Mutating a Minibinder Against a MoaD/ThiS Family Protein

The starting design was a helical minibinder of 90 residues, set against a MoaD/ThiS family protein from Chloroflexota. Nothing was tested at the bench, so the structures and binding outcomes below are all computed.

Target sequence: MRPKVKFILAGLLSKYAQGRREVEIEGGLTVERALEVLGIPSPMVGIVLVNGVQVTKDYFLQGDEVVKLVPLIGGG

Starting binder sequence: DVFKLAGKAIKSLLGDPKEAKRVQKVLEKHFKGDEKALKKLQKYAKKNPVKSEKDMKNFLVPIIDLGVDAGLEEDPDMREAMKILQKLVN

Backbone model:
């Protein structure tokens, strides 16, 4: 079973996806693992929203979710 | 008024009334005239009444989200305000 998960890359995070603001990958992984697959450094993500609800990076994505990644503000 | 609600949430979570008021004013300044963002925040507050500390944190999340969507973190005073909010929700 491999329904897709849609990631919305807010702010500067689209830089890690060649300027794309939306990307999809297969479900069946945690948010943390998905960040690795997408090539997005975990520390650059400040807030994770799954279907509009804040979750931790340990949240398991089964598929069909919409995940918005909000960059860490002032993390530098 | 969503900004007064935000100010009360920040005051409760931060414990510093002066700083909470300062952050509230920065948010008002940058969201003033953004009717879509204001409507979204008002709708969120109606659906999600603020009763607990968790509700206060949850209310600040869409403010951060909308600020990033509008690119407001590029403005130094708004970036500082959003940093404070992000620490309060995490």
């Amino acid at each position: 079973m491999r329904p897709k998960v849609k990631f919305i890359l807010a702010g500067l995070l689209s830089k890690y996806a060649q300027g794309r603001r939306e990307v999809e990958i297969e479900g069946g992984l945690t948010v943390e693992r998905a960040l690795e697959v997408l090539g997005i450094p975990s520390p650059m993500v400040g807030i994770v929203l799954v279907n509009g609800v804040q979750v931790t990076k340990d949240y398991f994505l089964q598929g069909d979710e919409v995940v918005k990644l909000v960059p860490l503000i002032g993390g530098g | 008024d969503v900004f007064k609600l935000a100010g009360k949430a920040i005051k409760s979570l931060l414990g510093d009334p002066k700083e909470a008021k300062r952050v509230q004013k920065v948010l008002e300044k940058h969201f003033k005239g953004d009717e879509k963002a204001l409507k979204k925040l008002q709708k969120y507050a109606k659906k999600n009444p603020v009763k607990s500390e968790k509700d206060m944190k949850n209310f600040l999340v869409p403010i951060i989200d909308l600020g990033v969507d509008a690119g407001l973190e590029e403005d130094p005073d708004m970036r500082e305000a959003m940093k404070i909010l992000q620490k309060l929700v995490n």

The binder met the target through its fourth and fifth helices. On helix 4, Ile64 rested on target Ile47, Val68 lay against target Ala10, Val70 and Pro71, and Asp65 and Asp69 formed salt bridges with target Lys68. On helix 5, Met82 and Lys83 leaned on the target loop around Ile73, Gln86 hydrogen-bonded to the backbone of target Pro71 and Ile73, and Val89 touched target Ile47. The terminal Asn90 hydrogen-bonded to target Gln54 and the backbone of target Gly46.

Every mutation was made in the binder. Each design was built on, and compared with, the best one so far, called the template.

1. The design with Ile64 to Asn and Lys83 to Asn was predicted to have much lower affinity. Ile64 had covered target Ile47, and Lys83 had lain along target Ile73 and Gly74. The mutant could not be placed reliably on the target. Polar asparagine is a poor partner for isoleucine, which may explain the loss, but the two mutations could not be judged separately.

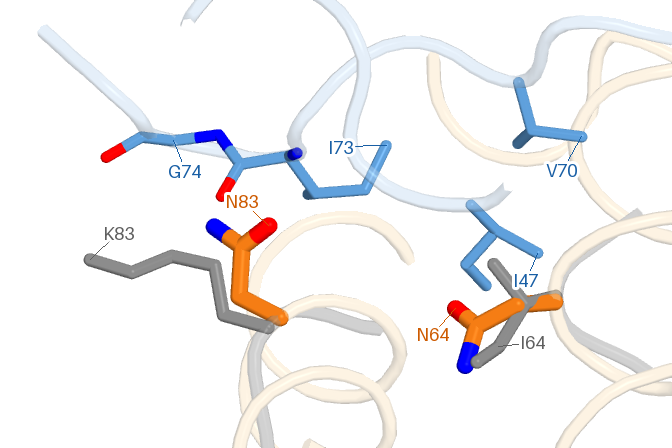
Ile64 to Asn and Lys83 to Asn laid onto the starting pose near target Ile47 and Ile73, with old side chains gray, new ones orange and target residues blue. Each close-up shows one of several predicted models, with close polar atoms joined by dashes; the text counts only contacts that most of the models share.

2. With Gln86 to Arg and Asn90 to Gln, binding was expected to be far poorer. Both original amides, at the binder's C-terminal end, had hydrogen-bonded to the target backbone, and no dependable pose emerged without them. Such bonds need the right reach, which either longer replacement may have overshot.

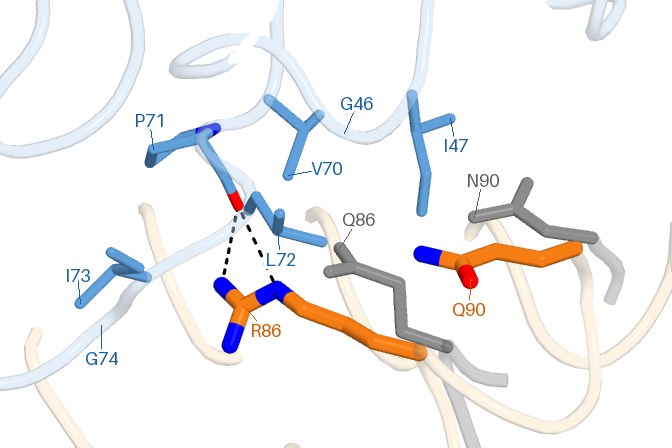
Gln86 to Arg and Asn90 to Gln, with target Gly46, Ile47 and Pro71 to Gly74.

3. For Asp65 to Tyr, on helix 4, modelled binding was weaker than the template's. The ring lay against target Ala10, Lys68 and Val70 but could not replace the aspartate's salt bridge. Binder Asp69 also left target Lys68 for target Arg21. Charge pairing at the lysine seemed to be worth more than the added packing.

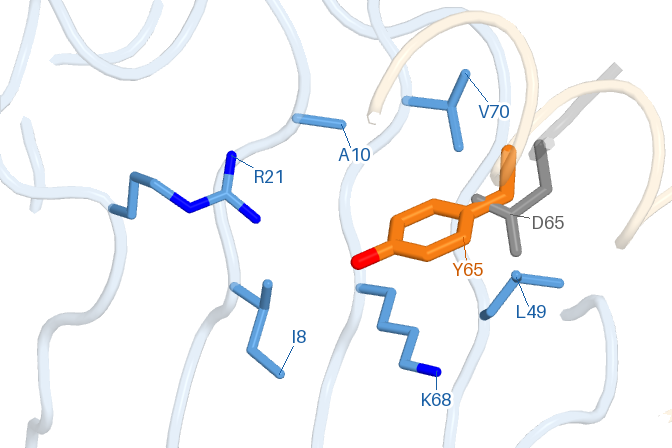
Asp65 to Tyr, with target Ala10, Arg21, Lys68 and Val70.

4. Asp1 to Ser and Leu27 to Ile together were predicted to help binding. Neither the N-terminal residue nor position 27, in helix 2, made steady contact with the target before or after, so the contacts did not explain the gain. This design became the template.

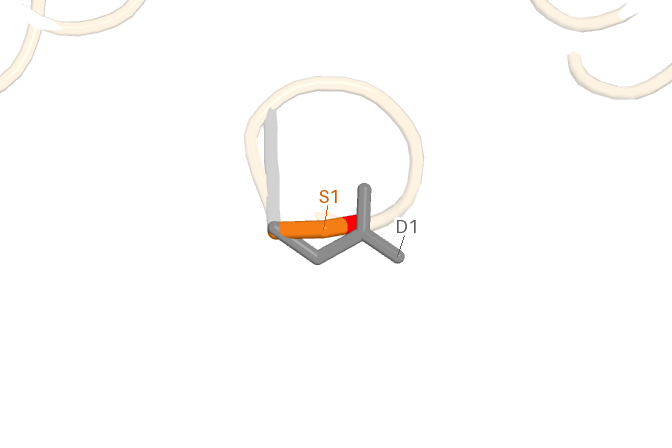
Asp1 to Ser, with no target residue near enough to be drawn.

5. Engineered into the new template, Val89 to Tyr and Asn90 to Asp greatly loosened predicted binding. Val89 had touched target Ile47 and, in this template, hydrogen-bonded through its backbone to target Gln54. The mutant found no trustworthy pose. Tyrosine added considerable bulk, while aspartate lacked the side-chain donor with which Asn90 could bond to the backbone of target Gly46.

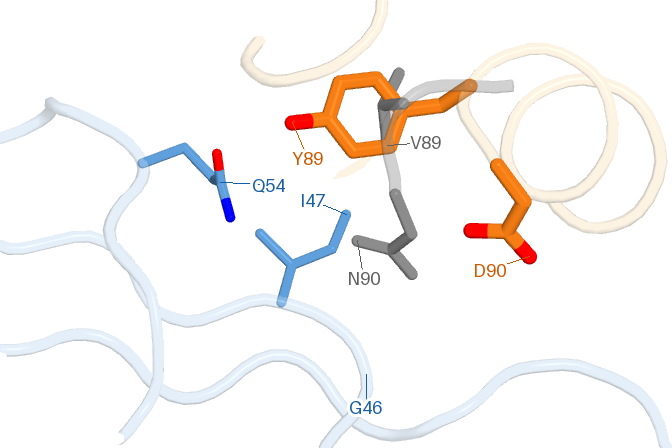
Val89 to Tyr and Asn90 to Asp, with target Gly46, Ile47 and Gln54.

6. For the binder carrying only Val89 to Tyr, the computed association was strongly disfavored. The pose was again uncertain, so this mutation sufficed for a large loss even with Asn90 intact. The end of helix 5 probably had too little room for a ring beside target Ile47 and Gln54.

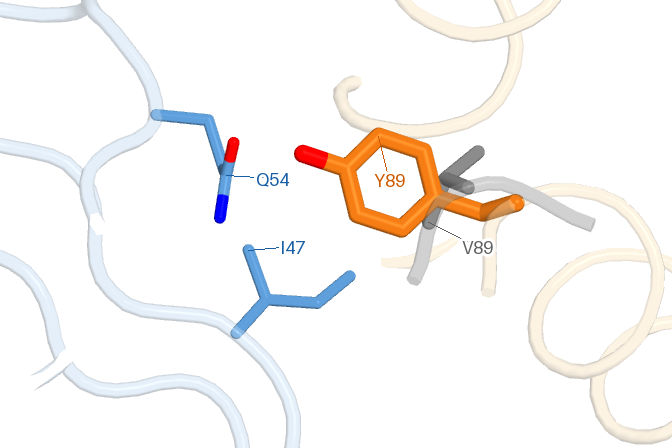
Val89 to Tyr, with target Ile47 and Gln54.

7. Gly33 to Ala was predicted to enhance affinity. This helix 2 position stayed clear of the target, although binder Lys83 gained a contact with target Gly75. Alanine favors a helix more than glycine does, so the benefit may have come from a steadier fold. The mutation was carried into the template.

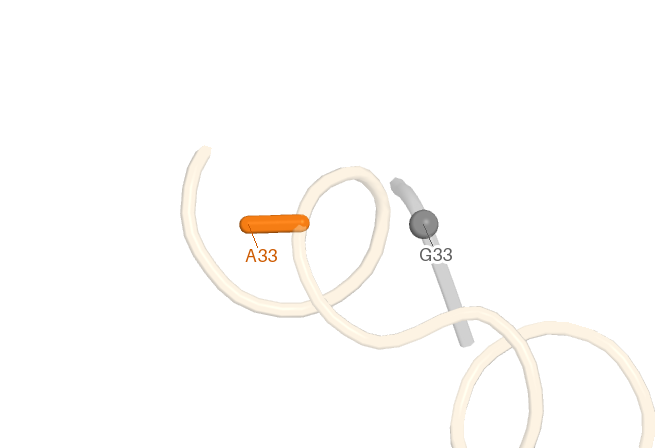
Gly33 to Ala, with no target residue near enough to be drawn.

8. When Glu53 to Ala and Ile64 to Thr were made on helix 4, binding was expected to be much poorer. Position 53 lay outside the interface in both designs. Ile64 had sat against target Ile47, whereas the smaller, more polar threonine only grazed Ile47 and Val70. As in design 1, lost hydrophobic cover was a plausible cause, though neither design isolated it.

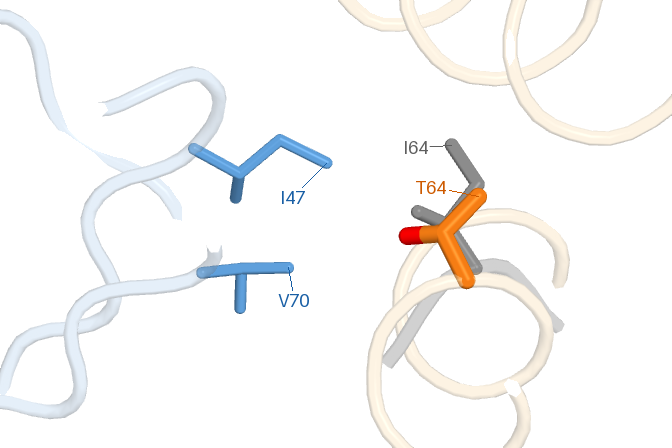
Ile64 to Thr, with target Ile47 and Val70.

9. The design with Arg79 to Gln and Gln86 to Met, both on helix 5, had far weaker modelled binding than the template. Position 79 exchanged a contact with target Gly74 for one with target Ile73. Methionine kept much of the packing of Gln86, against target Gly46, Ile47 and Ile73, but could not make its hydrogen bond to the Ile73 backbone. Binder Asn90 also lost its bond to target Gly46. The result suggested that filling this space was not enough, though the change at 79 may have contributed.

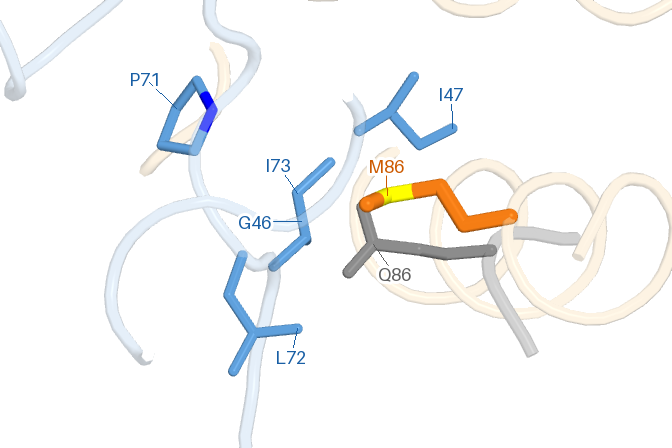
Gln86 to Met, with target Gly46, Ile47, Pro71, Leu72 and Ile73.

10. Pro62 to Arg in helix 4, combined with Ile84 to Leu in helix 5, was predicted to help binding. Neither position held a steady target contact before or after, and some packing by binder Arg79, Lys83 and Val89 was lost, so the contacts offered no explanation. Both new residues suit a helix better than the old ones, and either may have steadied the binding face. Both were kept in the template.

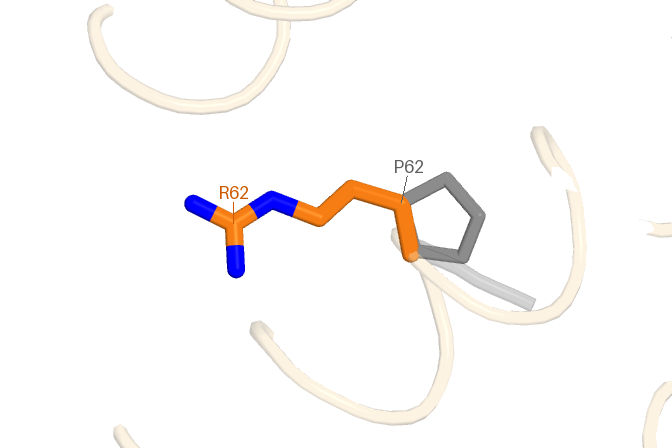
Pro62 to Arg, with no target residue near enough to be drawn.

11. Introduced together, Asp65 to His and Arg79 to Glu sharply loosened predicted binding. Histidine touched target Lys68 and Val70, but the salt bridges from binder positions 65 and 69 to that lysine disappeared, and the binder's Arg62 now lay close to its like charge. Position 79 only brushed the target with either side chain, which pointed to the lost acid at 65 as the likelier cause.

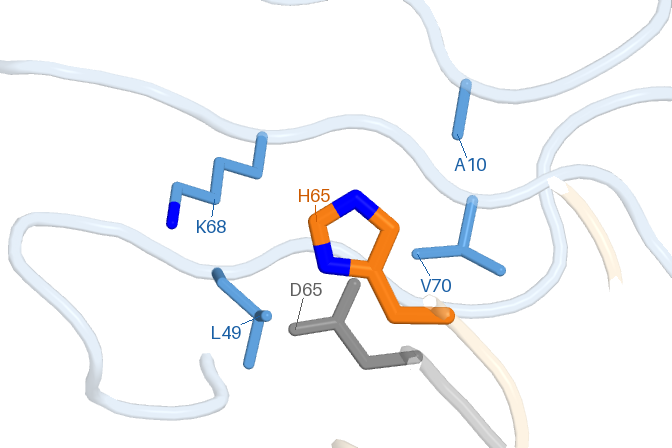
Asp65 to His, with target Ala10, Leu49, Lys68 and Val70.

12. For the binder carrying Lys83 to Glu, the computed association was on par with the template's. Glutamate lay against target Ile73 and Gly74 just as lysine had, suggesting that this helix 5 contact relied on the side chain's carbon stem more than its charge. The template retained lysine.

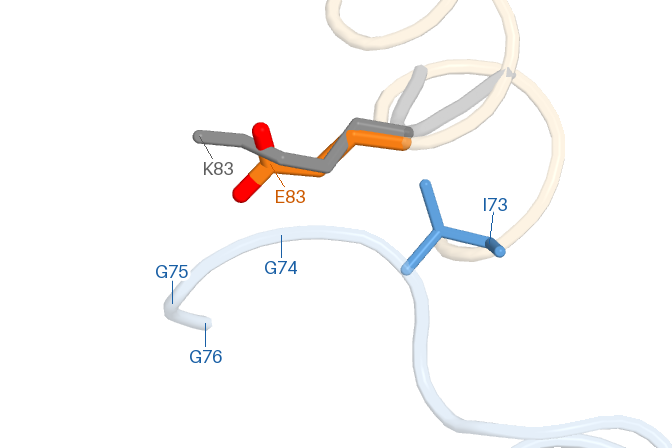
Lys83 to Glu, with target Ile73 to Gly76.

13. The helix 4 pair Val61 to Ile and Asp65 to Thr was predicted to lower affinity. Isoleucine settled against target Leu49 and Gln54, which valine had only skimmed. Threonine, however, gave up the salt bridge to target Lys68, and binder Val68 lost contact with target Val70. Any benefit at 61 was apparently outweighed.

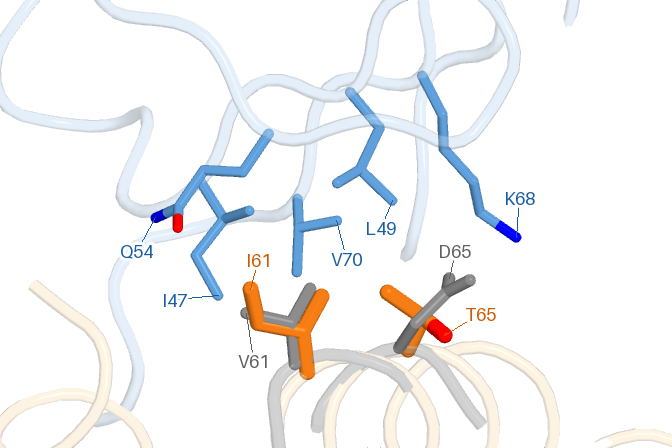
Val61 to Ile and Asp65 to Thr, with target Ile47, Leu49, Gln54, Lys68 and Val70.

14. With Asp65 to Gly and Asn90 to Tyr, binding was expected to be far poorer, and no reliable pose was found. Glycine removed an acid facing target Lys68 and may have loosened helix 4. Tyrosine replaced the small amide that had bonded to target Gly46 and Gln54. Either change could have been responsible.

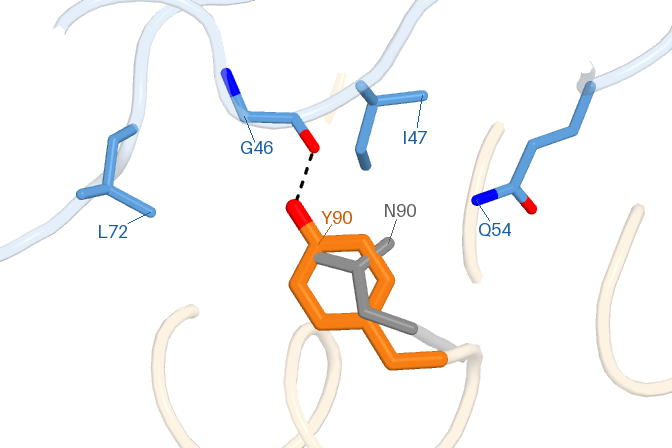
Asn90 to Tyr, with target Gly46, Ile47, Gln54 and Leu72.

15. For Val89 to Ala, modelled binding was weaker than the template's. The backbone hydrogen bond from position 89 to target Gln54 vanished, and alanine made no steady contact. Since alanine has the same backbone, the valine side chain may have helped to seat the helix end. Read with design 6, this suggested a preference for intermediate size.

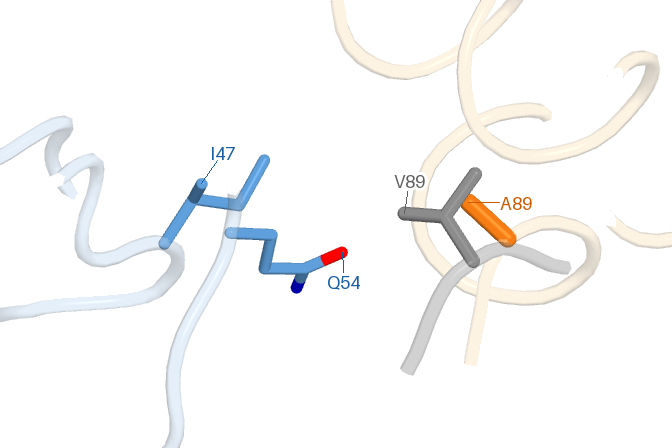
Val89 to Ala, with target Ile47 and Gln54.

16. Asp65 to Trp together with Arg79 to Leu was predicted to hurt binding badly. Tryptophan spread across target Ile8, Ala10, Lys68 and Val70, while position 79 remained marginal. The salt bridges to target Lys68 were lost, binder Asp69 turned to target Arg21, and binder Arg62 lay near the lysine. As in design 3, a broad aromatic contact did not appear to replace charge pairing.

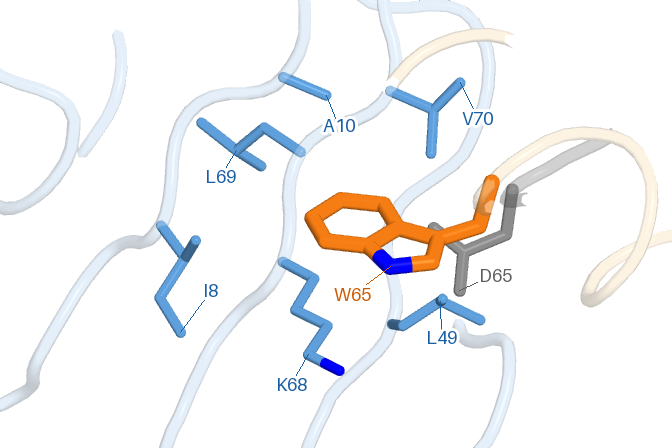
Asp65 to Trp, with target Ile8, Ala10, Lys68 and Val70.

17. Engineered into the template, Asp69 to Tyr and Arg79 to Ile greatly loosened predicted binding and left the pose unresolved. Asp69, on helix 4, had been salt-bridged to target Lys68, whereas Arg79 had scarcely reached target Ile73. Loss of the acid was the more natural explanation, but it was not tested alone.

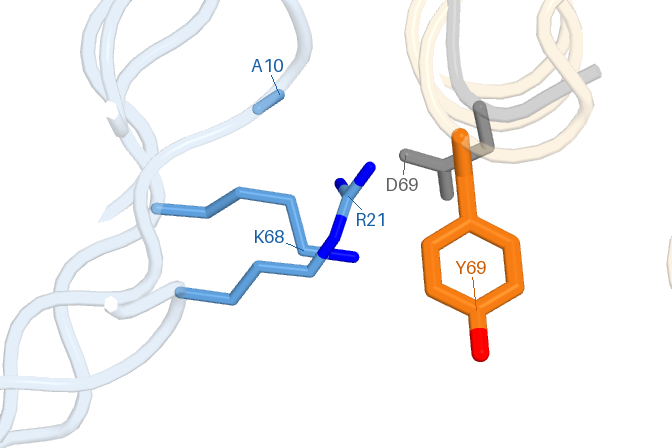
Asp69 to Tyr, with target Ala10, Arg21 and Lys68.

The best design overall was design 10, which carried Asp1 to Ser, Leu27 to Ile, Gly33 to Ala, Pro62 to Arg and Ile84 to Leu. It was predicted to bind far better than the start, with a confidently modelled interface.

Final binder sequence: SVFKLAGKAIKSLLGDPKEAKRVQKVIEKHFKADEKALKKLQKYAKKNPVKSEKDMKNFLVRIIDLGVDAGLEEDPDMREAMKLLQKLVN

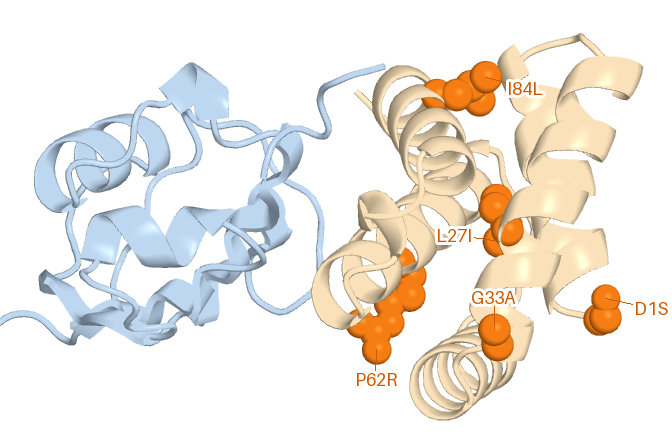
The final complex, with the target pale blue, the binder pale orange and side chains that differ from the start as orange spheres.

The predictions favored keeping the original binding face and refining the binder away from it, in places with more helix-friendly residues. On helix 4, they favored aspartates at 65 and 69 opposite target Lys68 and a hydrophobic Ile64 against target Ile47. At the C-terminal end, they favored the amides of Gln86 and Asn90, bonding to the target backbone at Ile73 and Gly46, with a medium-sized Val89 near target Gln54. The evidence for 64, 69, 86 and 90 came only from paired mutations. Binder Val68 and Met82 supplied nonpolar contacts around target Val70 and Ile73 but were never varied, and position 83 accepted a long side chain of either charge. The changes to avoid, by these predictions, were trading the acids for rings or other neutral residues, making position 64 polar, replacing the backbone-binding amides, and either shrinking Val89 or swelling it to an aromatic.